Interviewer: The target is a Schlafen AlbA-2 domain-containing protein from the TACK group: MIKLNKDDQCGIKMNAEELVRRISRGENLHTEFKENVENPESLAKSIVCFANTDGGQIIVGVSRNGEIIGVKDLDYLERLVDDVAFKCEPPVTVVVETVEIEGKKIVLVINVRSGLALTFIPSLIGPSG

The starting binder is a nanobody, numbered sequentially along its chain: QVQLVESGGGLVQPGGSLRLSCAASGFTLSDYSMNWYRQVPGQGLEWVTSINPKGTTRYADSVKGRFTVSRDNPKSTVSLQMNSLKPEDTGVYYCMAFNFRVGNGFHWGQGTQVTVSS

The predicted pose of the binder on its target:
């Protein structure tokens, strides 16, 4: 069966309260925490892993112990996520949300949808591919 | 209300060309990544091509060099030019749209049939 009518519920409503609850549950098969993203290949590995399984969330700005740190450069991070996901083979569908916690800390939630076919890490990561 | 409508499918001989169109309504096309998928008889859904909001394109290896995707944001359309068509290109072609910053899910058209046969 083709999942052409998978509903439009890919988007996750994420307010601060729901995010804090999600973080308190810890990492699991469908949830990965990252303090930051310094290496595009590390992000690509996480995205491809979720794309090749049942999907999941990458929550950036949170330590592995669940401490909310916040992201440093949101604009750069969002552009990086978009670029990496688009350059996967095939491109991976991701939806991002930003959530403000504790007044000024921004957490980025990257929702990765399960792929329709086996997905591979990009051969070259960068603006031209 | 969001809607995608594909058109331009039909019967064509091998080596021929077709141009598919995807007309969008109910959202600002310029903010969306636009994608073409096809369902080949006896197989699952296959990714064909994508064009992101910046106009950057990606193609499946099986169509690279033969297919060209483009977008016309003022007209709210995305087009797929298909040249040098092969029997293996036969299938129902679907347009799909998503905005990576909006949690409204993904929007699919109803599809248009492309048949490449002598």
């Amino acid at each position: 069966m083709i999942k052409l009518n998978k509903d439009d519920q890919c988007g996750i409503k994420m307010n601060a309260e729901e995010l804090v609850r999600r973080i308190s549950r810890g990492e699991n098969l469908h949830t990965e925490f990252k303090e930051n993203v310094e290496n595009p290949e590390s992000l690509a590995k996480s995205i491809v892993c979720f794309a090749n399984t049942d999907g999941g969330q990458i929550i950036v700005g949170v330590s592995r112990n669940g401490e909310i740190i916040g992201v440093k450069d949101l604009d750069y991070l969002e552009r990086l996520v978009d670029d990496v996901a688009f350059k996967c083979e095939p491109p991976v569908t991701v939806v991002v949300e930003t959530v403000e916690i504790e007044g000024k800390k921004i957490v980025l939630v990257i929702n990765v949808r399960s792929g329709l076919a086996l997905t591979f890490i990009p051969s070259l990561i960068g603006p031209s591919g | 209300q969001v809607q995608l409508v594909e058109s331009g499918g039909g019967l064509v001989q091998p080596g021929g060309s077709l141009r598919l169109s995807c007309a969008a309504s109910g959202f600002t096309l310029s903010d969306y990544s636009m994608n073409w998928y096809r369902q080949v008889p006896g197989q699952g859904l296959e990714w064909v091509t994508s064009i992101n909001p910046k106009g950057t394109t990606r193609y499946a290896d099986s169509v690279k060099g033969r297919f060209t995707v483009s977008r016309d944001n003022p007209k709210s359309t995305v087009s797929l030019q298909m040249n040098s068509l092969k029997p293996e290109d036969t299938g129902v072609y679907y347009c799909m749209a998503f905005n990576f910053r909006v949690g409204n899910g993904f929007h699919w058209g109803q599809g248009t049939q492309v048949t490449v046969s002598s």

How does it sit?

Designer: The binder's CDR2 gathers around target Phe86, while CDR3 lies against the Val94–Val96 strand and the helix bearing Glu78 and Asp82. Framework residues cover target Ile2, Leu4, Pro90, Pro91 and Leu116. All structures and binding outcomes here are computed, not measured. Each mutation is compared with the template, the best design so far.

Interviewer: If we swap in Gly103→Ile in CDR3, is the hold on the target any different?

Designer: Yes, it is predicted to hold better. Glycine makes a backbone hydrogen bond with target Gly11; isoleucine gives that up and rests against Glu97. The added nonpolar surface probably outweighs the loss. This becomes the template.

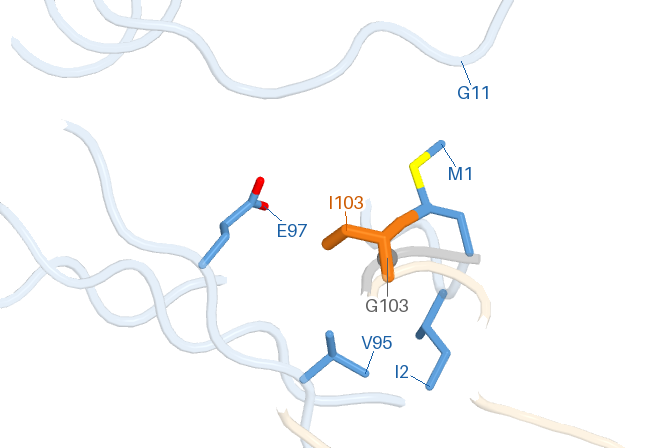
Gly103→Ile near target Gly11, Val95 and Glu97, with the old side chain gray, the new one orange and target residues blue. Throughout, dashed lines are the polar contacts of just the one model drawn; the text goes by what most predictions agree on, which may be fewer bonds.

Interviewer: What's the verdict on Ser50→Ala in CDR2?

Designer: Favorable: stronger predicted binding. Both residues touch target Phe86, and a methyl group may suit that ring better than a hydroxyl. CDR3 contacts also shift, with binder Phe100 reaching target Val81 and Ile103 reaching Val95. Ala50 joins the template.

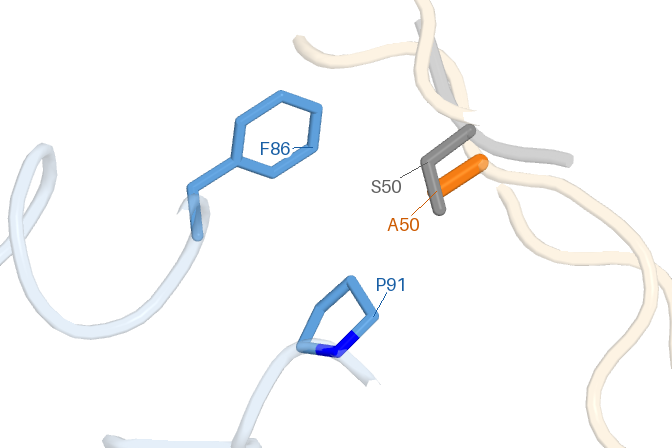
Ser50→Ala with target Phe86 and Pro91.

Interviewer: Does Asn104→Phe in CDR3 retain, exceed or fall short of the template's binding?

Designer: It retains it, in the prediction. Asparagine has no steady contact here, and phenylalanine meets target Gln9, apparently to little benefit. Asn104 stays.

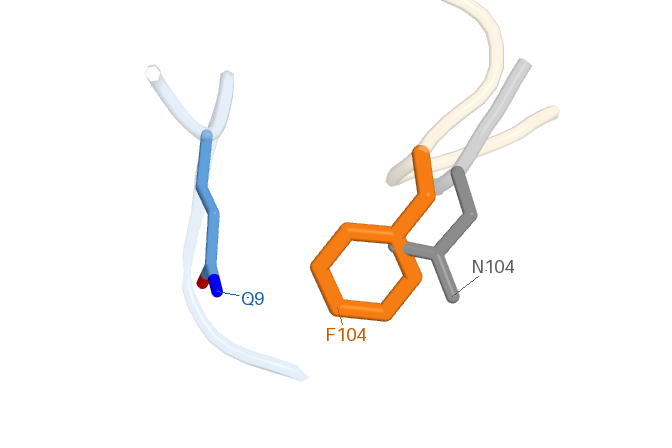
Asn104→Phe with target Gln9.

Interviewer: What happens to affinity with Asn52→Arg in CDR2?

Designer: Predicted affinity falls. Arginine keeps asparagine's contact with target Phe86 and adds salt bridges to Asp82 and Asp83, but binder Thr56 loses Phe86 and Phe100 loses Val81. Exposed salt bridges often gain little, because water already satisfies the charges. The template stands.

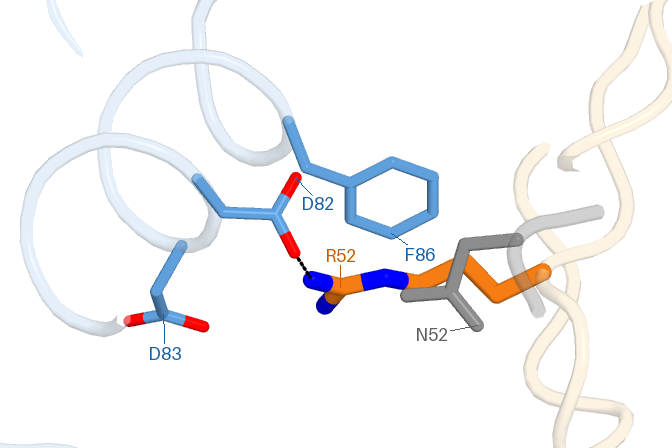
Asn52→Arg with target Asp82, Asp83 and Phe86.

Interviewer: Does Phe106→Trp in CDR3 favor or disfavor binding?

Designer: It disfavors predicted binding. Phenylalanine lies against target Thr93 and Arg113; tryptophan adds Cys10 and Val95, while binder Ile103 loses Val95. The larger ring may displace its neighbor, so it isn't kept.

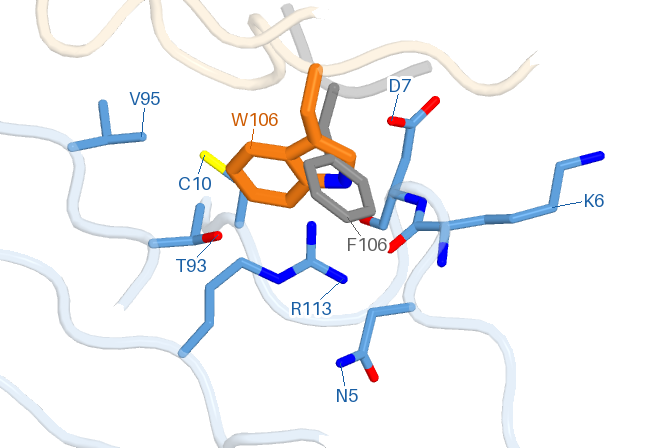
Phe106→Trp with target Cys10, Thr93, Val95 and Arg113.

Interviewer: After Arg58→Leu in CDR2, how well does it bind?

Designer: It is expected to bind far less well. Arginine lies along target Phe86 and Lys87 and hydrogen-bonds to the backbone of Phe86 and Cys88. Leucine's side chain cannot make such bonds, and the design has no reliable placement on the target. Arg58 stays.

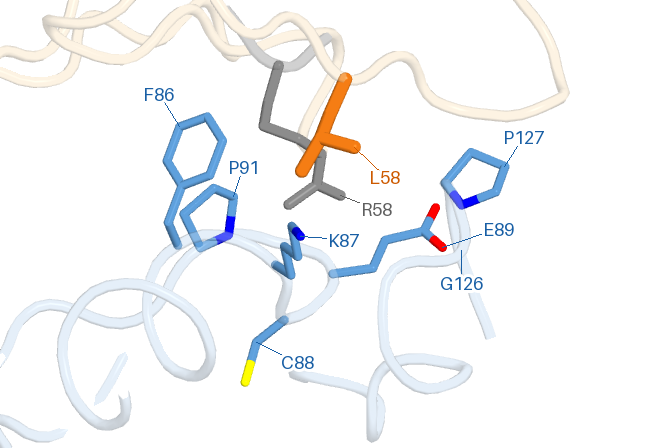
Arg58→Leu with target Phe86, Lys87, Cys88 and Glu89.

Interviewer: Does swapping in Phe106→Thr change the hold?

Designer: Yes, the modelled hold improves. The ring's packing against target Thr93 and Arg113 gives way to a hydrogen bond with Arg113, and binder Trp108 gains target Ile2. A small polar group seems to suit this spot. Thr106 is carried forward.

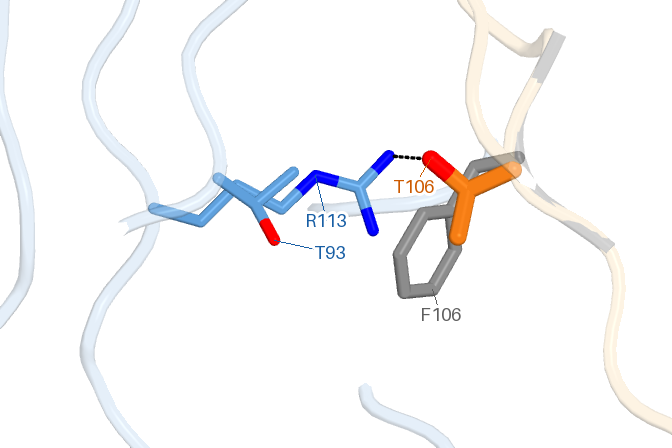
Phe106→Thr with target Thr93 and Arg113.

Interviewer: What's the verdict on Arg58→Tyr?

Designer: Very unfavorable: much weaker predicted binding, with no trustworthy docked arrangement. In this template, arginine bonds to the backbone of target Phe86, Lys87 and Cys88. Tyrosine's single hydroxyl probably cannot replace a guanidinium group that donates several hydrogen bonds, so arginine remains.

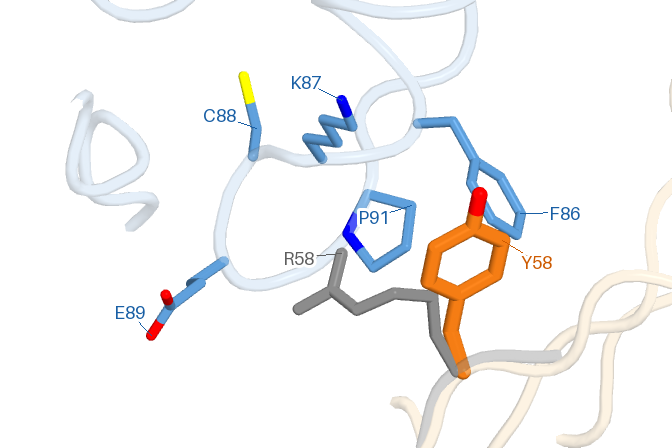
Arg58→Tyr laid onto the earlier design's pose, with target Phe86, Lys87 and Cys88.

Interviewer: Does Thr106→Met match, exceed or fall short of the template?

Designer: Its predicted binding falls far short. Methionine touches target Thr93 but loses the hydrogen bond to Arg113. Binder Phe100 and Ile103 also lose valine contacts, though Phe98 gains some. The longer, nonpolar side chain may unsettle CDR3, and Thr106 stays.

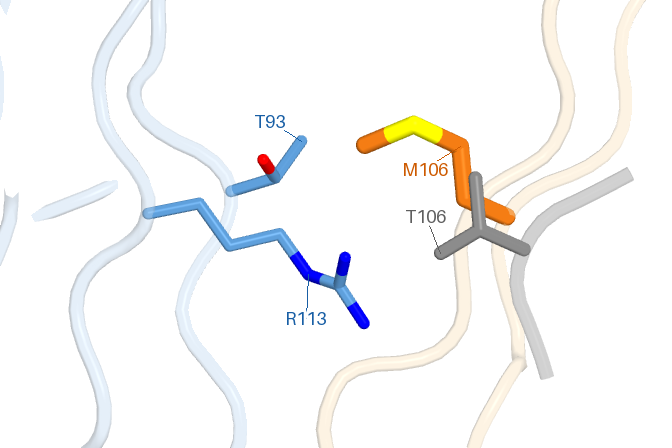
Thr106→Met with target Thr93 and Arg113.

Interviewer: What does Asn52→Leu do to affinity?

Designer: Predicted affinity falls sharply, and the binder finds no convincing position. Asparagine's contact with target Phe86 doesn't explain this, since leucine usually suits an aromatic neighbor. Perhaps CDR2 needs a polar residue here. The template is unchanged.

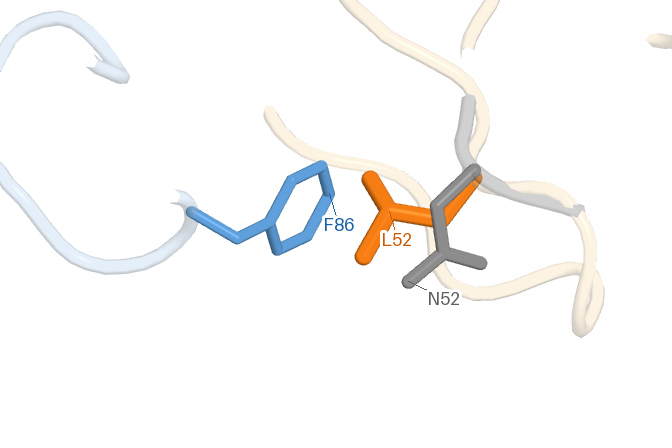
Asn52→Leu laid onto the earlier design's pose, with target Phe86.

Interviewer: Does Asn52→Arg favor or disfavor binding now that the template carries Thr106?

Designer: It does neither, in the model. Arginine again keeps target Phe86 and pairs with Asp82 and Asp83, but binder Ala50 loses Phe86 and Arg58 loses its bond to Lys87. On both templates, the salt bridges come with losses nearby and no net gain. Asn52 stays.

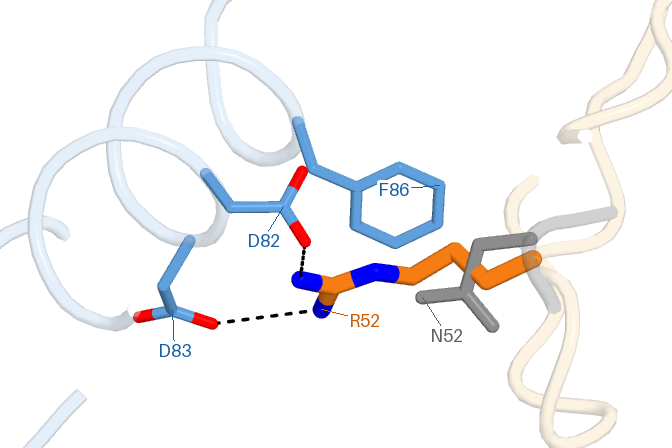
Asn52→Arg with target Asp82, Asp83 and Phe86.

Interviewer: After Thr56→Ile in CDR2, how well does it bind?

Designer: About as well as before, by prediction. Both branched side chains rest on target Phe86, and the extra hydrophobicity seems to add nothing. Thr56 is kept.

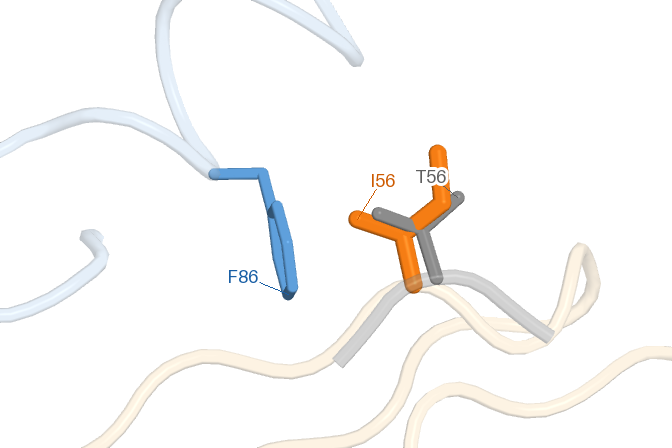
Thr56→Ile with target Phe86.

Interviewer: With Phe100→Arg in CDR3, is the hold any different?

Designer: Yes, it is predicted to be much weaker. Phenylalanine sits between helix and strand, touching target Glu78, Val81, Asp82, Val94 and Val96. Arginine keeps the backbone hydrogen bond to Val96 and forms a salt bridge with Asp82, but loses Glu78 and Val81. A charged chain probably fills this valine-lined site poorly, so Phe100 stays.

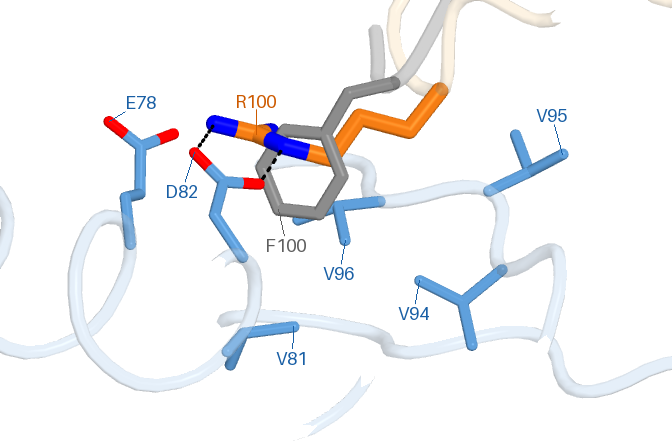
Phe100→Arg with target Glu78, Val81, Asp82, Val94 and Val96.

Interviewer: What's the verdict on Ile103→Asn?

Designer: Strongly unfavorable: far weaker computed binding. Isoleucine now fits against target Gly11, Val95 and Glu97, whereas asparagine only grazes Gln9 and Val95. Together with the glycine comparison, this suggests the position needs nonpolar bulk. Ile103 remains.

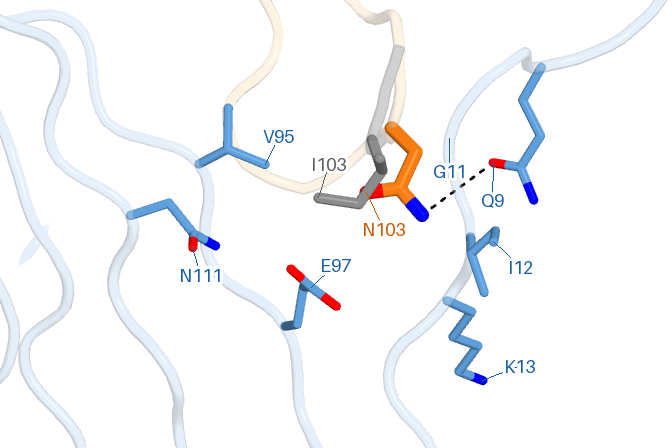
Ile103→Asn with target Gln9, Gly11, Val95 and Glu97.

Interviewer: Does Thr56→Arg retain, exceed or fall short of the template's binding?

Designer: It is predicted to retain it. Arginine keeps the contact with target Phe86 and adds a salt bridge to Asp83, but comes close to positively charged Lys87. Attraction and repulsion may cancel, and the template stands.

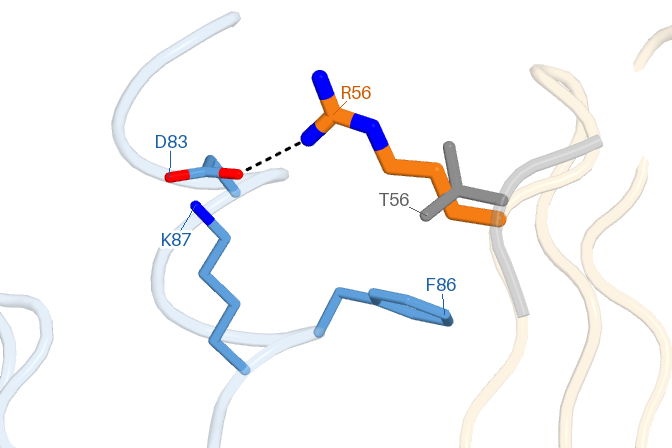
Thr56→Arg with target Asp83, Phe86 and Lys87.

Interviewer: What happens to affinity with Arg58→Leu on the present template?

Designer: Predicted affinity drops steeply, and again no dependable pose emerges. Thr106 evidently cannot make up for losing arginine's bonds to the backbone of target Phe86, Lys87 and Cys88. Arg58 stays.

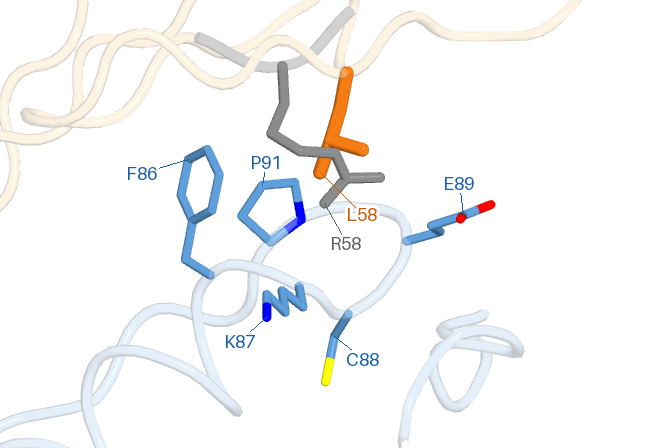
Arg58→Leu with target Phe86, Lys87, Cys88 and Glu89.

Interviewer: Which design comes out best overall?

Designer: The one carrying Gly103→Ile, Ser50→Ala and Phe106→Thr. It is predicted to bind far better than the start, with moderate confidence in its interface. Its sequence is: QVQLVESGGGLVQPGGSLRLSCAASGFTLSDYSMNWYRQVPGQGLEWVTAINPKGTTRYADSVKGRFTVSRDNPKSTVSLQMNSLKPEDTGVYYCMAFNFRVINGTHWGQGTQVTVSS

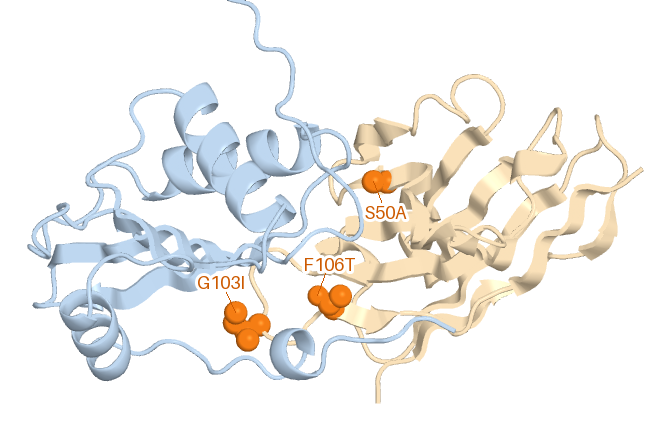
The whole final complex, with the target pale blue, the binder pale orange and the side chains that differ from the start as orange spheres.

Interviewer: So what does this target want from a binder?

Designer: The predictions favor arginine at binder position 58, bonding to the target backbone from Phe86 to Cys88, and phenylalanine at 100, against target Val81, Val94 and Val96. They favor nonpolar isoleucine at 103, beside target Val95 and Glu97, and small, polar threonine at 106, bonding to Arg113. Around target Phe86, they prefer alanine at 50 and support keeping asparagine at 52. Positions 56 and 104 tolerate the replacements tried.

They argue against leucine or tyrosine at 58, leucine at 52, asparagine at 103 and bulky nonpolar residues at 106. Adding arginine to reach target Asp82 or Asp83 brings no predicted gain, and costs heavily where it replaces the binder's Phe100.